# Mutating a minibinder against a molybdate-binding protein

The target, a periplasmic molybdate-binding protein of a gammaproteobacterial ABC transporter, posed a problem of mixed chemistry. Its site consisted largely of loops, where leucines lay among polar and charged groups, so a binder had to cover hydrocarbon without stranding hydrogen-bonding partners. All structures and binding outcomes here were predicted, and none was measured.

Target sequence: MNTRQPAIKIFAAGSLNTTMTQIKSQLEQLTQRSITFTFGPAGLLCKNIQSGMDCDLFLSANMAHPQHLQSITTMKNIMPFCHNSLCLTIARRHYQPHKTWLDYISNPTLLLATSTPNCDPSGDYTWQLFDKIAQYNKPLSDHLKKAALPLVGGVNTLTVPTGYTAASFLIQHHNIDIFIGYSHYQSILTSDPELIVIPIPVQDNILATYGLAYNDDVALPIVNYLLSTSGQHCLQQAGFNSIHQTME

Starting 64-residue minibinder: MEDNEKEIKDLLILLILLARRLFKIMEENDKDGDDDDDDSDDELRALIIKFIRLFKRFIKAIEQ

Backbone model:
Amino acid sequence: MNTRQPAIKIFAAGSLNTTMTQIKSQLEQLTQRSITFTFGPAGLLCKNIQSGMDCDLFLSANMAHPQHLQSITTMKNIMPFCHNSLCLTIARRHYQPHKTWLDYISNPTLLLATSTPNCDPSGDYTWQLFDKIAQYNKPLSDHLKKAALPLVGGVNTLTVPTGYTAASFLIQHHNIDIFIGYSHYQSILTSDPELIVIPIPVQDNILATYGLAYNDDVALPIVNYLLSTSGQHCLQQAGFNSIHQTME
Amino acid sequence: MEDNEKEIKDLLILLILLARRLFKIMEENDKDGDDDDDDSDDELRALIIKFIRLFKRFIKAIEQ
């Protein structure tokens, strides 16, 4: 590793934290430079880049933030690099094998938590899911938009402690009954005996397309790795879907 | 201690959001003038129970 060069600065959506941390050494070997990660809600990171914070590579949970940066900054190179989707996590005590995901979110006695729309892409995708529900059950969609508690992912929301997912923290510690969040967490969530993951059927779900943005050739080896067979395999092992999968 | 301060802050955020939802349900019931909606009554009862449980935790936390 060449310690005389400045570190490559990567801003990444929080949902990528574990994956990027696990491959950090591989990326440092590949680039022969140290790497620093700044993780957080992608909308906040996007605003920091706009305000002039130094960033060589931005990894977002949507394409909208890279497209925005492309239009107003020097980060002109954008592309998708993986996909995600949504699932429900519920407290095990509520599980009944004959009930569908719609049965759980239709029950107004169960507290539903989400991430924060207009701050965190997970929240935006959740509201898009509610919009899709409106196509066949407008009253349910209207109820969900009013009843959902956007407890994480915003400026003045709860901070998830180290070692927890948002779902595990809210359900186990704060008496939340249901959390809508990213499917890539499924393996970690299913390992918890107090939680049950309820899949959302593909036709009802949201395709979350993760996008990247960069300006300078310094980021290019990392971008090429993420798009390579090896990089895509690492993303799939972390629970994301390949950019080559057609899940729409 | 820092864990207790976080607990107090988290519980305040939760209590405020639940209170806003409770207030919204009561406001909607007043406008409709119909109190026979079983789903609305079930939601209100569930929220009150959750609010009381969280409020007890909050009081315990500030007494520490």

The binder met the site with two helices. Each variant was compared with the parent sequence, the best design up to that point. Mutations and residues belong to the binder unless assigned to the target.

## 1. E43A and K50H

In the second helix, Glu43 rested against target Pro108, while Lys50 touched target Leu111 and formed a salt bridge with target Asp177. The variant underperformed in silico. Ala43 only grazed the proline, and His50 kept the leucine contact without the bridge. Either loss could have contributed.

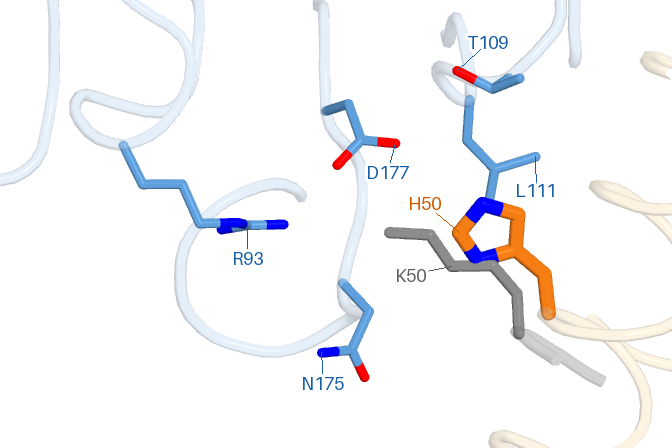
K50H near target Leu111 and Asp177, with the old side chain gray, the new one orange and target residues blue. Each close-up shows one of several predicted models, with close polar atoms joined by dashes; the text follows the consensus of the predictions, so the two can differ.

## 2. R21Y and E43K

Arg21, in the first helix, lay against target Lys146 and Ala147, and Glu43 met target Pro108. This pair underperformed severely in silico. No reliable binding pose emerged, leaving it unclear whether the rigid aromatic ring or the charge reversal was responsible.

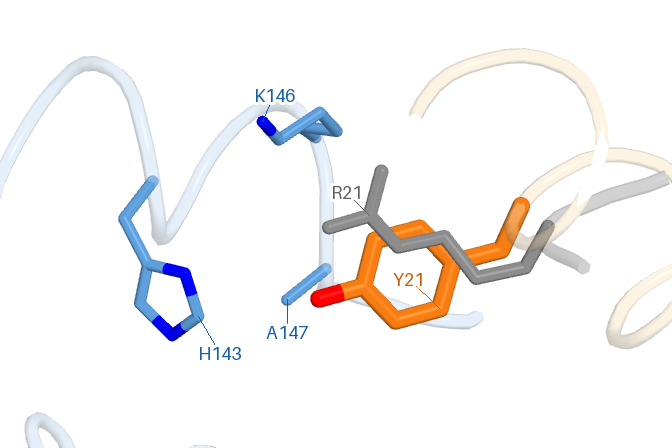
R21Y near target His143, Lys146 and Ala147.

## 3. E43A and K50L

These mutations replaced the residues touching target Pro108 (Glu43) and target Leu111 and Asp177 (Lys50). In silico, the variant fell far below the parent sequence. Leu50 reached target Leu111 and Asn175 but could form no salt bridge, and Asp10 lost target His174. Since variant 1 shared E43A, leucine appeared less suitable than histidine here, perhaps because it placed bulky hydrocarbon beside polar groups.

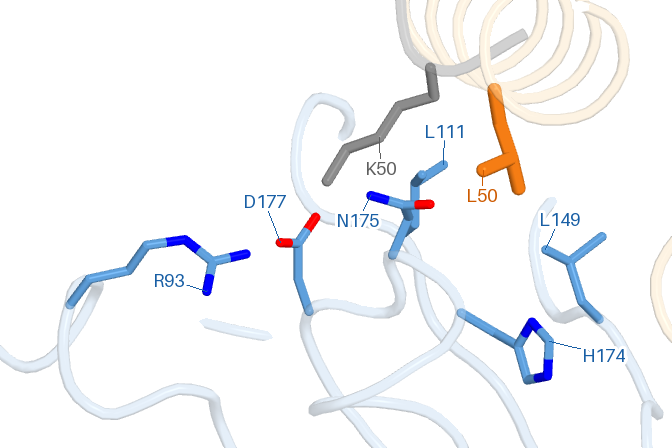
K50L near target Leu111, Asn175 and Asp177.

## 4. D37A and K50Q

Asp37 sat in a loop without steady target contact, whereas Lys50 spanned target Leu111 and Asp177. The combination underperformed in silico. Ala37 remained uninvolved, and Gln50 retained only the leucine contact. Position 50 was the likelier cause, although an indirect effect of the loop was not excluded.

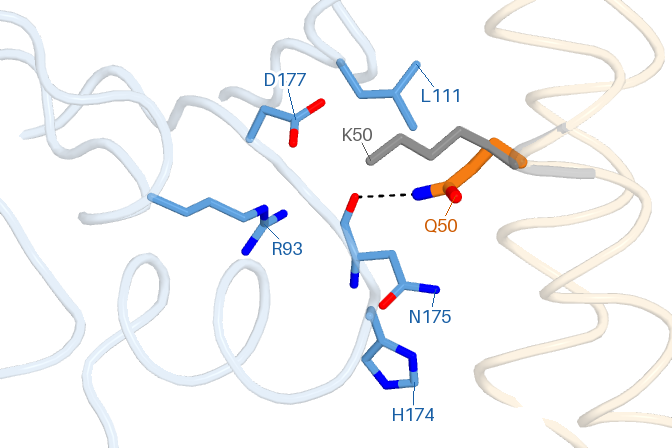
K50Q near target Leu111, Asn175 and Asp177.

## 5. E28Q and E43A

Glu28, in the first helix, formed a salt bridge with target Lys146, and Glu43 contacted target Pro108. The parent sequence outperformed this variant in silico. Ala43 still touched the proline, but Gln28 found no lasting partner, and Arg21 exchanged its Lys146 contact for a hydrogen bond to the target's Ala147 backbone. Removing negative charge near the lysine may have been costly, though E43A confounded the comparison.

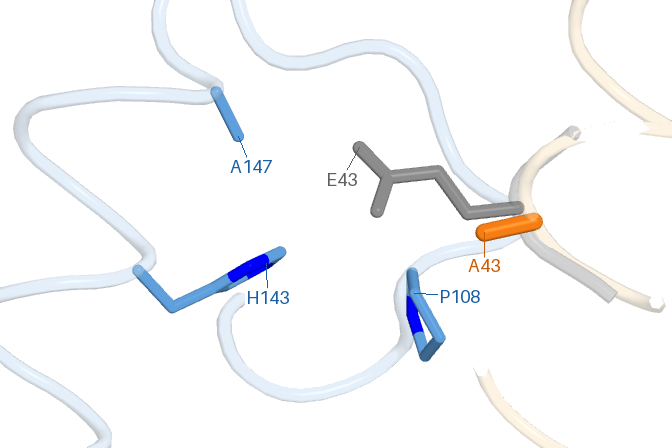
E43A with target Pro108, His143 and Ala147.

## 6. D10A and L14F

Along the first helix, Asp10 touched target Leu158 and hydrogen-bonded to target His174, while Leu14 nestled against target Leu151 and His174. The result was severe underperformance in silico. The complex could not be modelled with confidence. Crowding by the phenyl ring and removal of a polar group were both plausible causes.

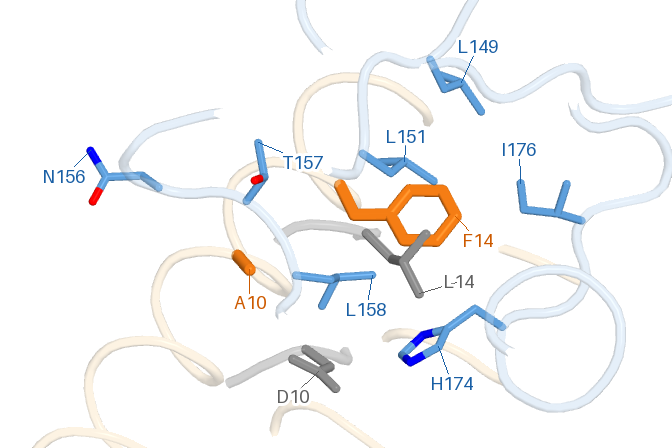
L14F and D10A near target Leu151, Leu158 and His174.

## 7. L14F and E28D

Leu14 contacted target Leu151 and His174, and Glu28 paired with target Lys146. This variant underperformed by a wide margin in silico, and its placement was uncertain. Sharing L14F with variant 6, it suggested that the space suited a branched aliphatic side chain better than a ring.

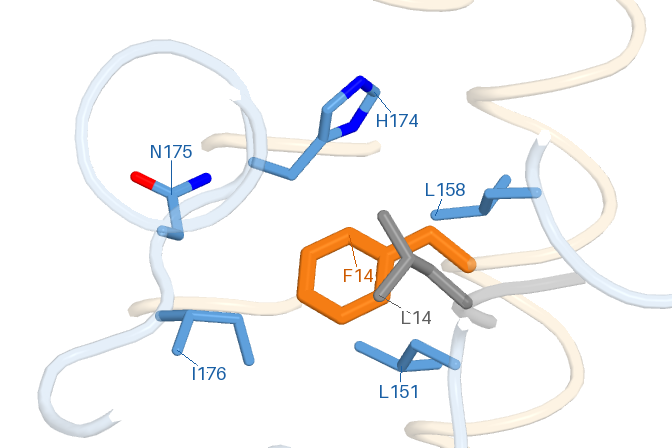
L14F near target Leu151, Leu158 and His174.

## 8. K6E and L54E

Lys6, early in the first helix, hydrogen-bonded to the backbone of target Thr159, and Leu54, in the second, brushed target His174. Performance in silico was essentially unchanged, and the parent sequence was retained. Glu6 and Glu54 hydrogen-bonded to target Thr159 and Asn175, respectively, and Leu11 gained target His174 as Asp10 lost it. Gains and losses may have cancelled.

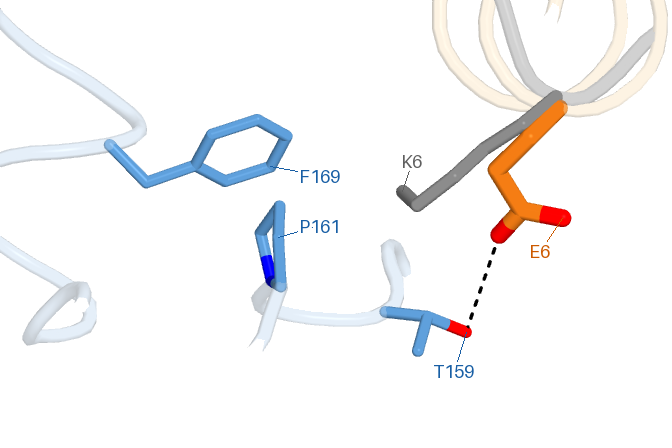
K6E near target Thr159, Pro161 and Phe169.

## 9. L17I and I52V

Leu17, in the first helix, touched target Leu151, while Ile52, in the second, had no persistent target contact. The variant outperformed in silico and became the parent sequence.

Ile17 met both target Leu149 and Leu151, and Val52 stayed off the interface. Asp39 and Leu47 gained target Pro108 and Leu111, respectively, Leu18 moved from target Leu111 to Leu149, and Asp10 released target His174. Isoleucine's branching may have fitted the leucine patch better, but neither mutation was tested alone.

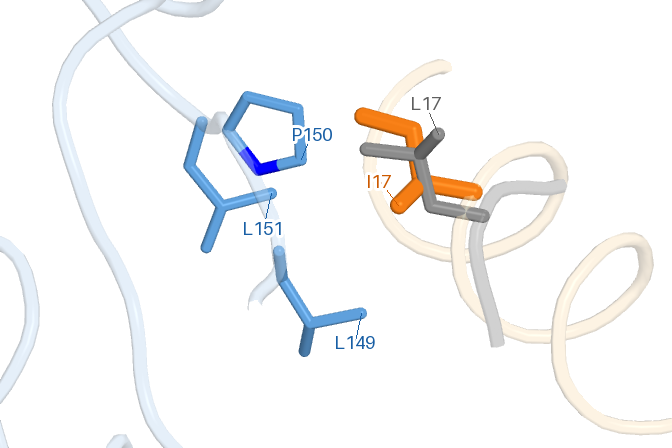
L17I near target Leu149, Pro150 and Leu151.

## 10. A46S and K50L

In the second helix, Ala46 abutted target Thr109. Lys50 now touched target Leu111 and Asn175 and hydrogen-bonded to the latter's backbone. The variant underperformed heavily in silico, with no dependable pose. As in variant 3, leucine may have been a poor match for these polar surroundings, although serine could also have contributed.

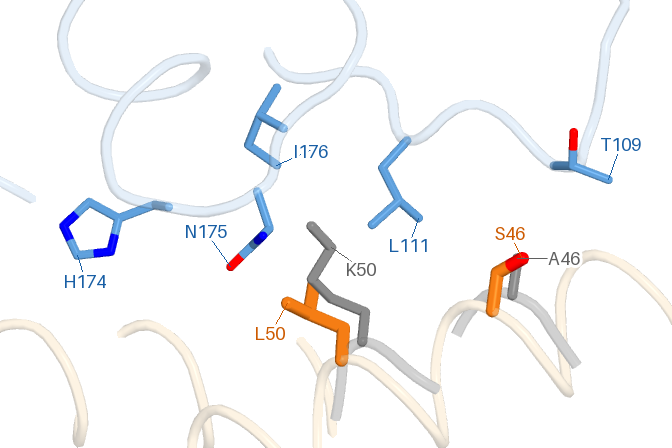
K50L and A46S near target Thr109, Leu111 and Asn175.

## 11. K6Q and D10N

Lys6 donated a hydrogen bond to the target's Thr159 backbone, and Asp10 leaned on target Leu158. This pair outperformed in silico, and both mutations were carried forward.

Gln6 lay against Thr159, while Asn10 kept Leu158 and took over the backbone hydrogen bond. Leu11 gained target His174, and Leu18 lost target Leu149. A neutral amide can both donate and accept hydrogen bonds and is cheaper to bury than a carboxylate, which may explain the gain, though the two mutations were not separated.

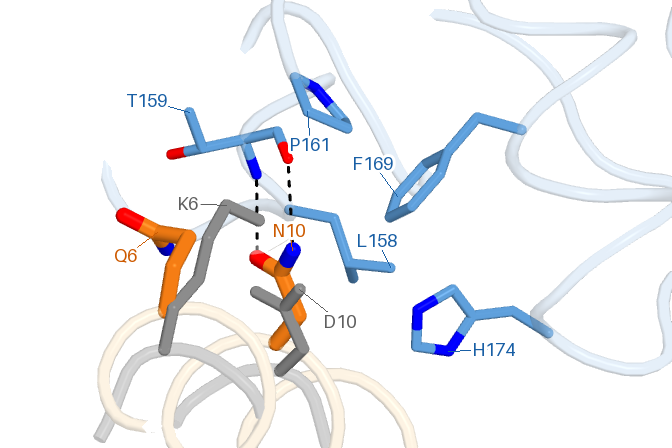
D10N and K6Q near target Leu158, Thr159 and His174.

## 12. E2F and R21K

Glu2, in the N-terminal loop, touched target Phe169 and hydrogen-bonded to target His174, while Arg21 covered target Lys146 and Ala147. In silico, the variant greatly underperformed.

Phe2 met target Pro161 and Phe169 but gave up the hydrogen bond. Lys21 bonded to the target's Lys146 backbone and touched its Ala147 and Leu149, while Ile13 and Ile17 lost target Asn156 and Leu149, respectively. The new contacts may have come at the expense of the first helix's fit.

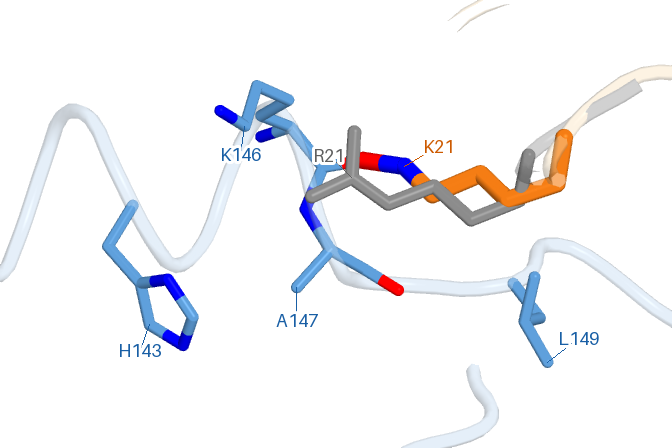
R21K near target Lys146, Ala147 and Leu149.

## 13. L47H and K50A

Leu47 and Lys50 both touched target Leu111. Lys50 also hydrogen-bonded to the target's Asn175 backbone and formed a salt bridge with its Asp177, but lay near its positively charged Arg93. The variant matched the parent sequence in silico and was not adopted.

His47 preserved the leucine contact, whereas Ala50 scarcely reached the target. The salt bridge was therefore dispensable in this setting. Relief of repulsion may have offset its loss, with alanine avoiding the bulk of the earlier replacements.

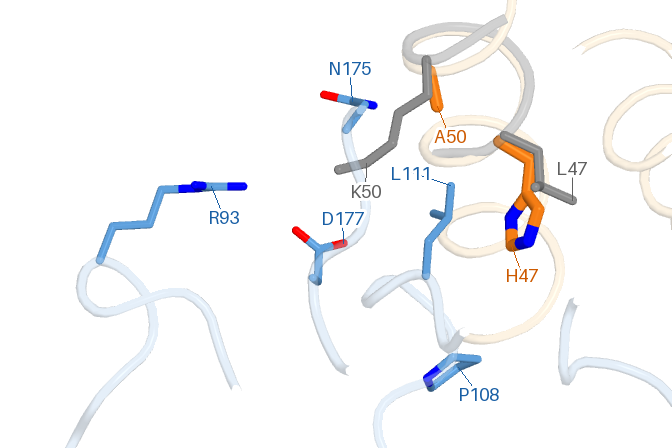
K50A and L47H near target Arg93, Leu111 and Asp177.

## 14. R21L and E28Q

Arg21 contacted target Lys146 and Ala147, and Glu28 paired with that same lysine. Underperformance in silico was pronounced, and no credible pose was found. Every replacement of Arg21 had fared badly, hinting that its length and guanidinium group mattered, but each had come with a second mutation.

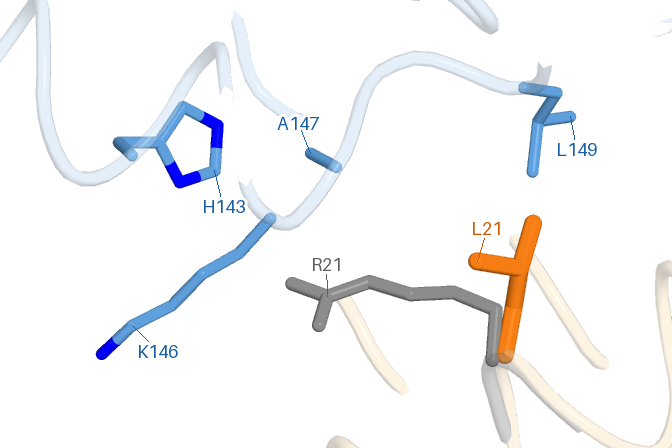
R21L, laid onto the parent sequence's pose, near target Lys146 and Ala147.

## 15. D35E and L47H

Asp35 lay in a loop with no steady target partner, and Leu47 touched target Leu111. The variant drew level with the parent sequence in silico and was set aside. Glu35 remained uninvolved and His47 again met Leu111, although Asp39 lost target Pro108. The ring apparently supplied an adequate substitute surface.

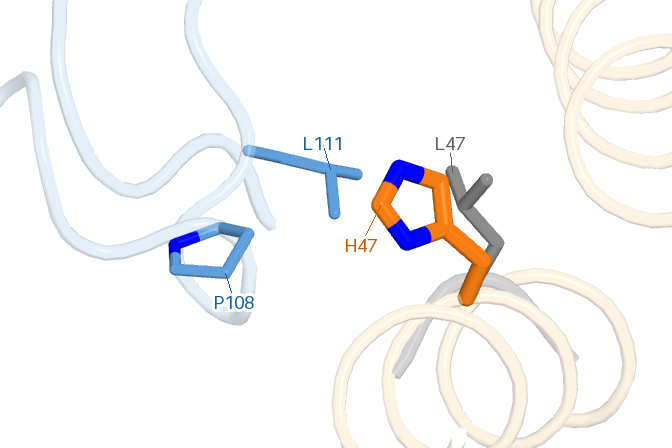
L47H near target Pro108 and Leu111.

## 16. E28D and D35E

Glu28 held the salt bridge to target Lys146, while Asp35 made no regular contact. No appreciable change followed in silico, so the parent sequence stood. Asp28 hardly reached the lysine, and Glu35 stayed clear of the target. Nearby negative charge may have sufficed without a direct bridge, which also pointed to L14F as the liability in variant 7.

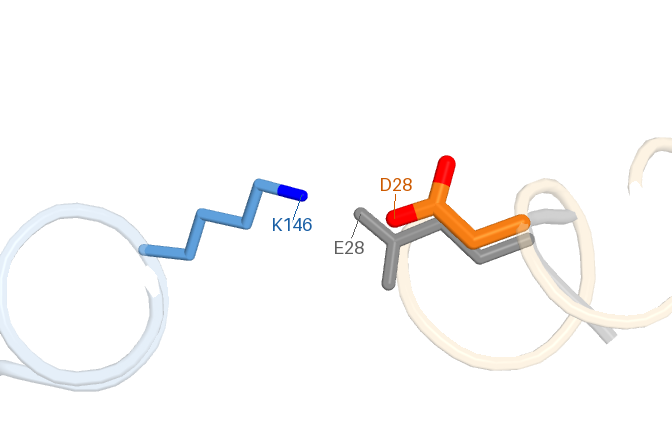
E28D near target Lys146.

## What the predictions favored

Variant 11, carrying K6Q, D10N, L17I and I52V, was the best design. It far outperformed the starting sequence in silico and had a confidently predicted interface.

Final sequence: MEDNEQEIKNLLILLIILARRLFKIMEENDKDGDDDDDDSDDELRALIIKFVRLFKRFIKAIEQ

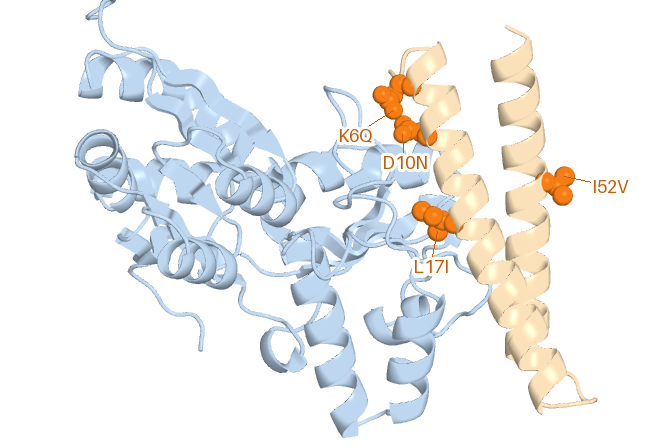
The final complex, with the target pale blue, the binder pale orange and side chains that differ from the start as orange spheres.

Because mutations came in pairs, individual preferences remained inferences. The predictions favored branched aliphatic residues at binder positions 13, 14 and 17, covering target Leu149, Leu151 and Leu158, and neutral amides at 6 and 10 beside target Thr159. They also favored arginine at 21 and an acid at 28 near target Lys146, and retention of Glu2 near target Phe169 and His174.

On the second helix, Glu43 and Ala46 covered target Pro108 and Thr109, and Arg57 hydrogen-bonded to the target's His173 backbone. Position 47 accepted leucine or histidine against target Leu111, and position 50 accepted lysine or, alongside His47, alanine. The predictions argued most against phenylalanine at 14, leucine at 50 and replacement of Arg21, and less strongly against histidine or glutamine at 50 and loss of the charge at 28.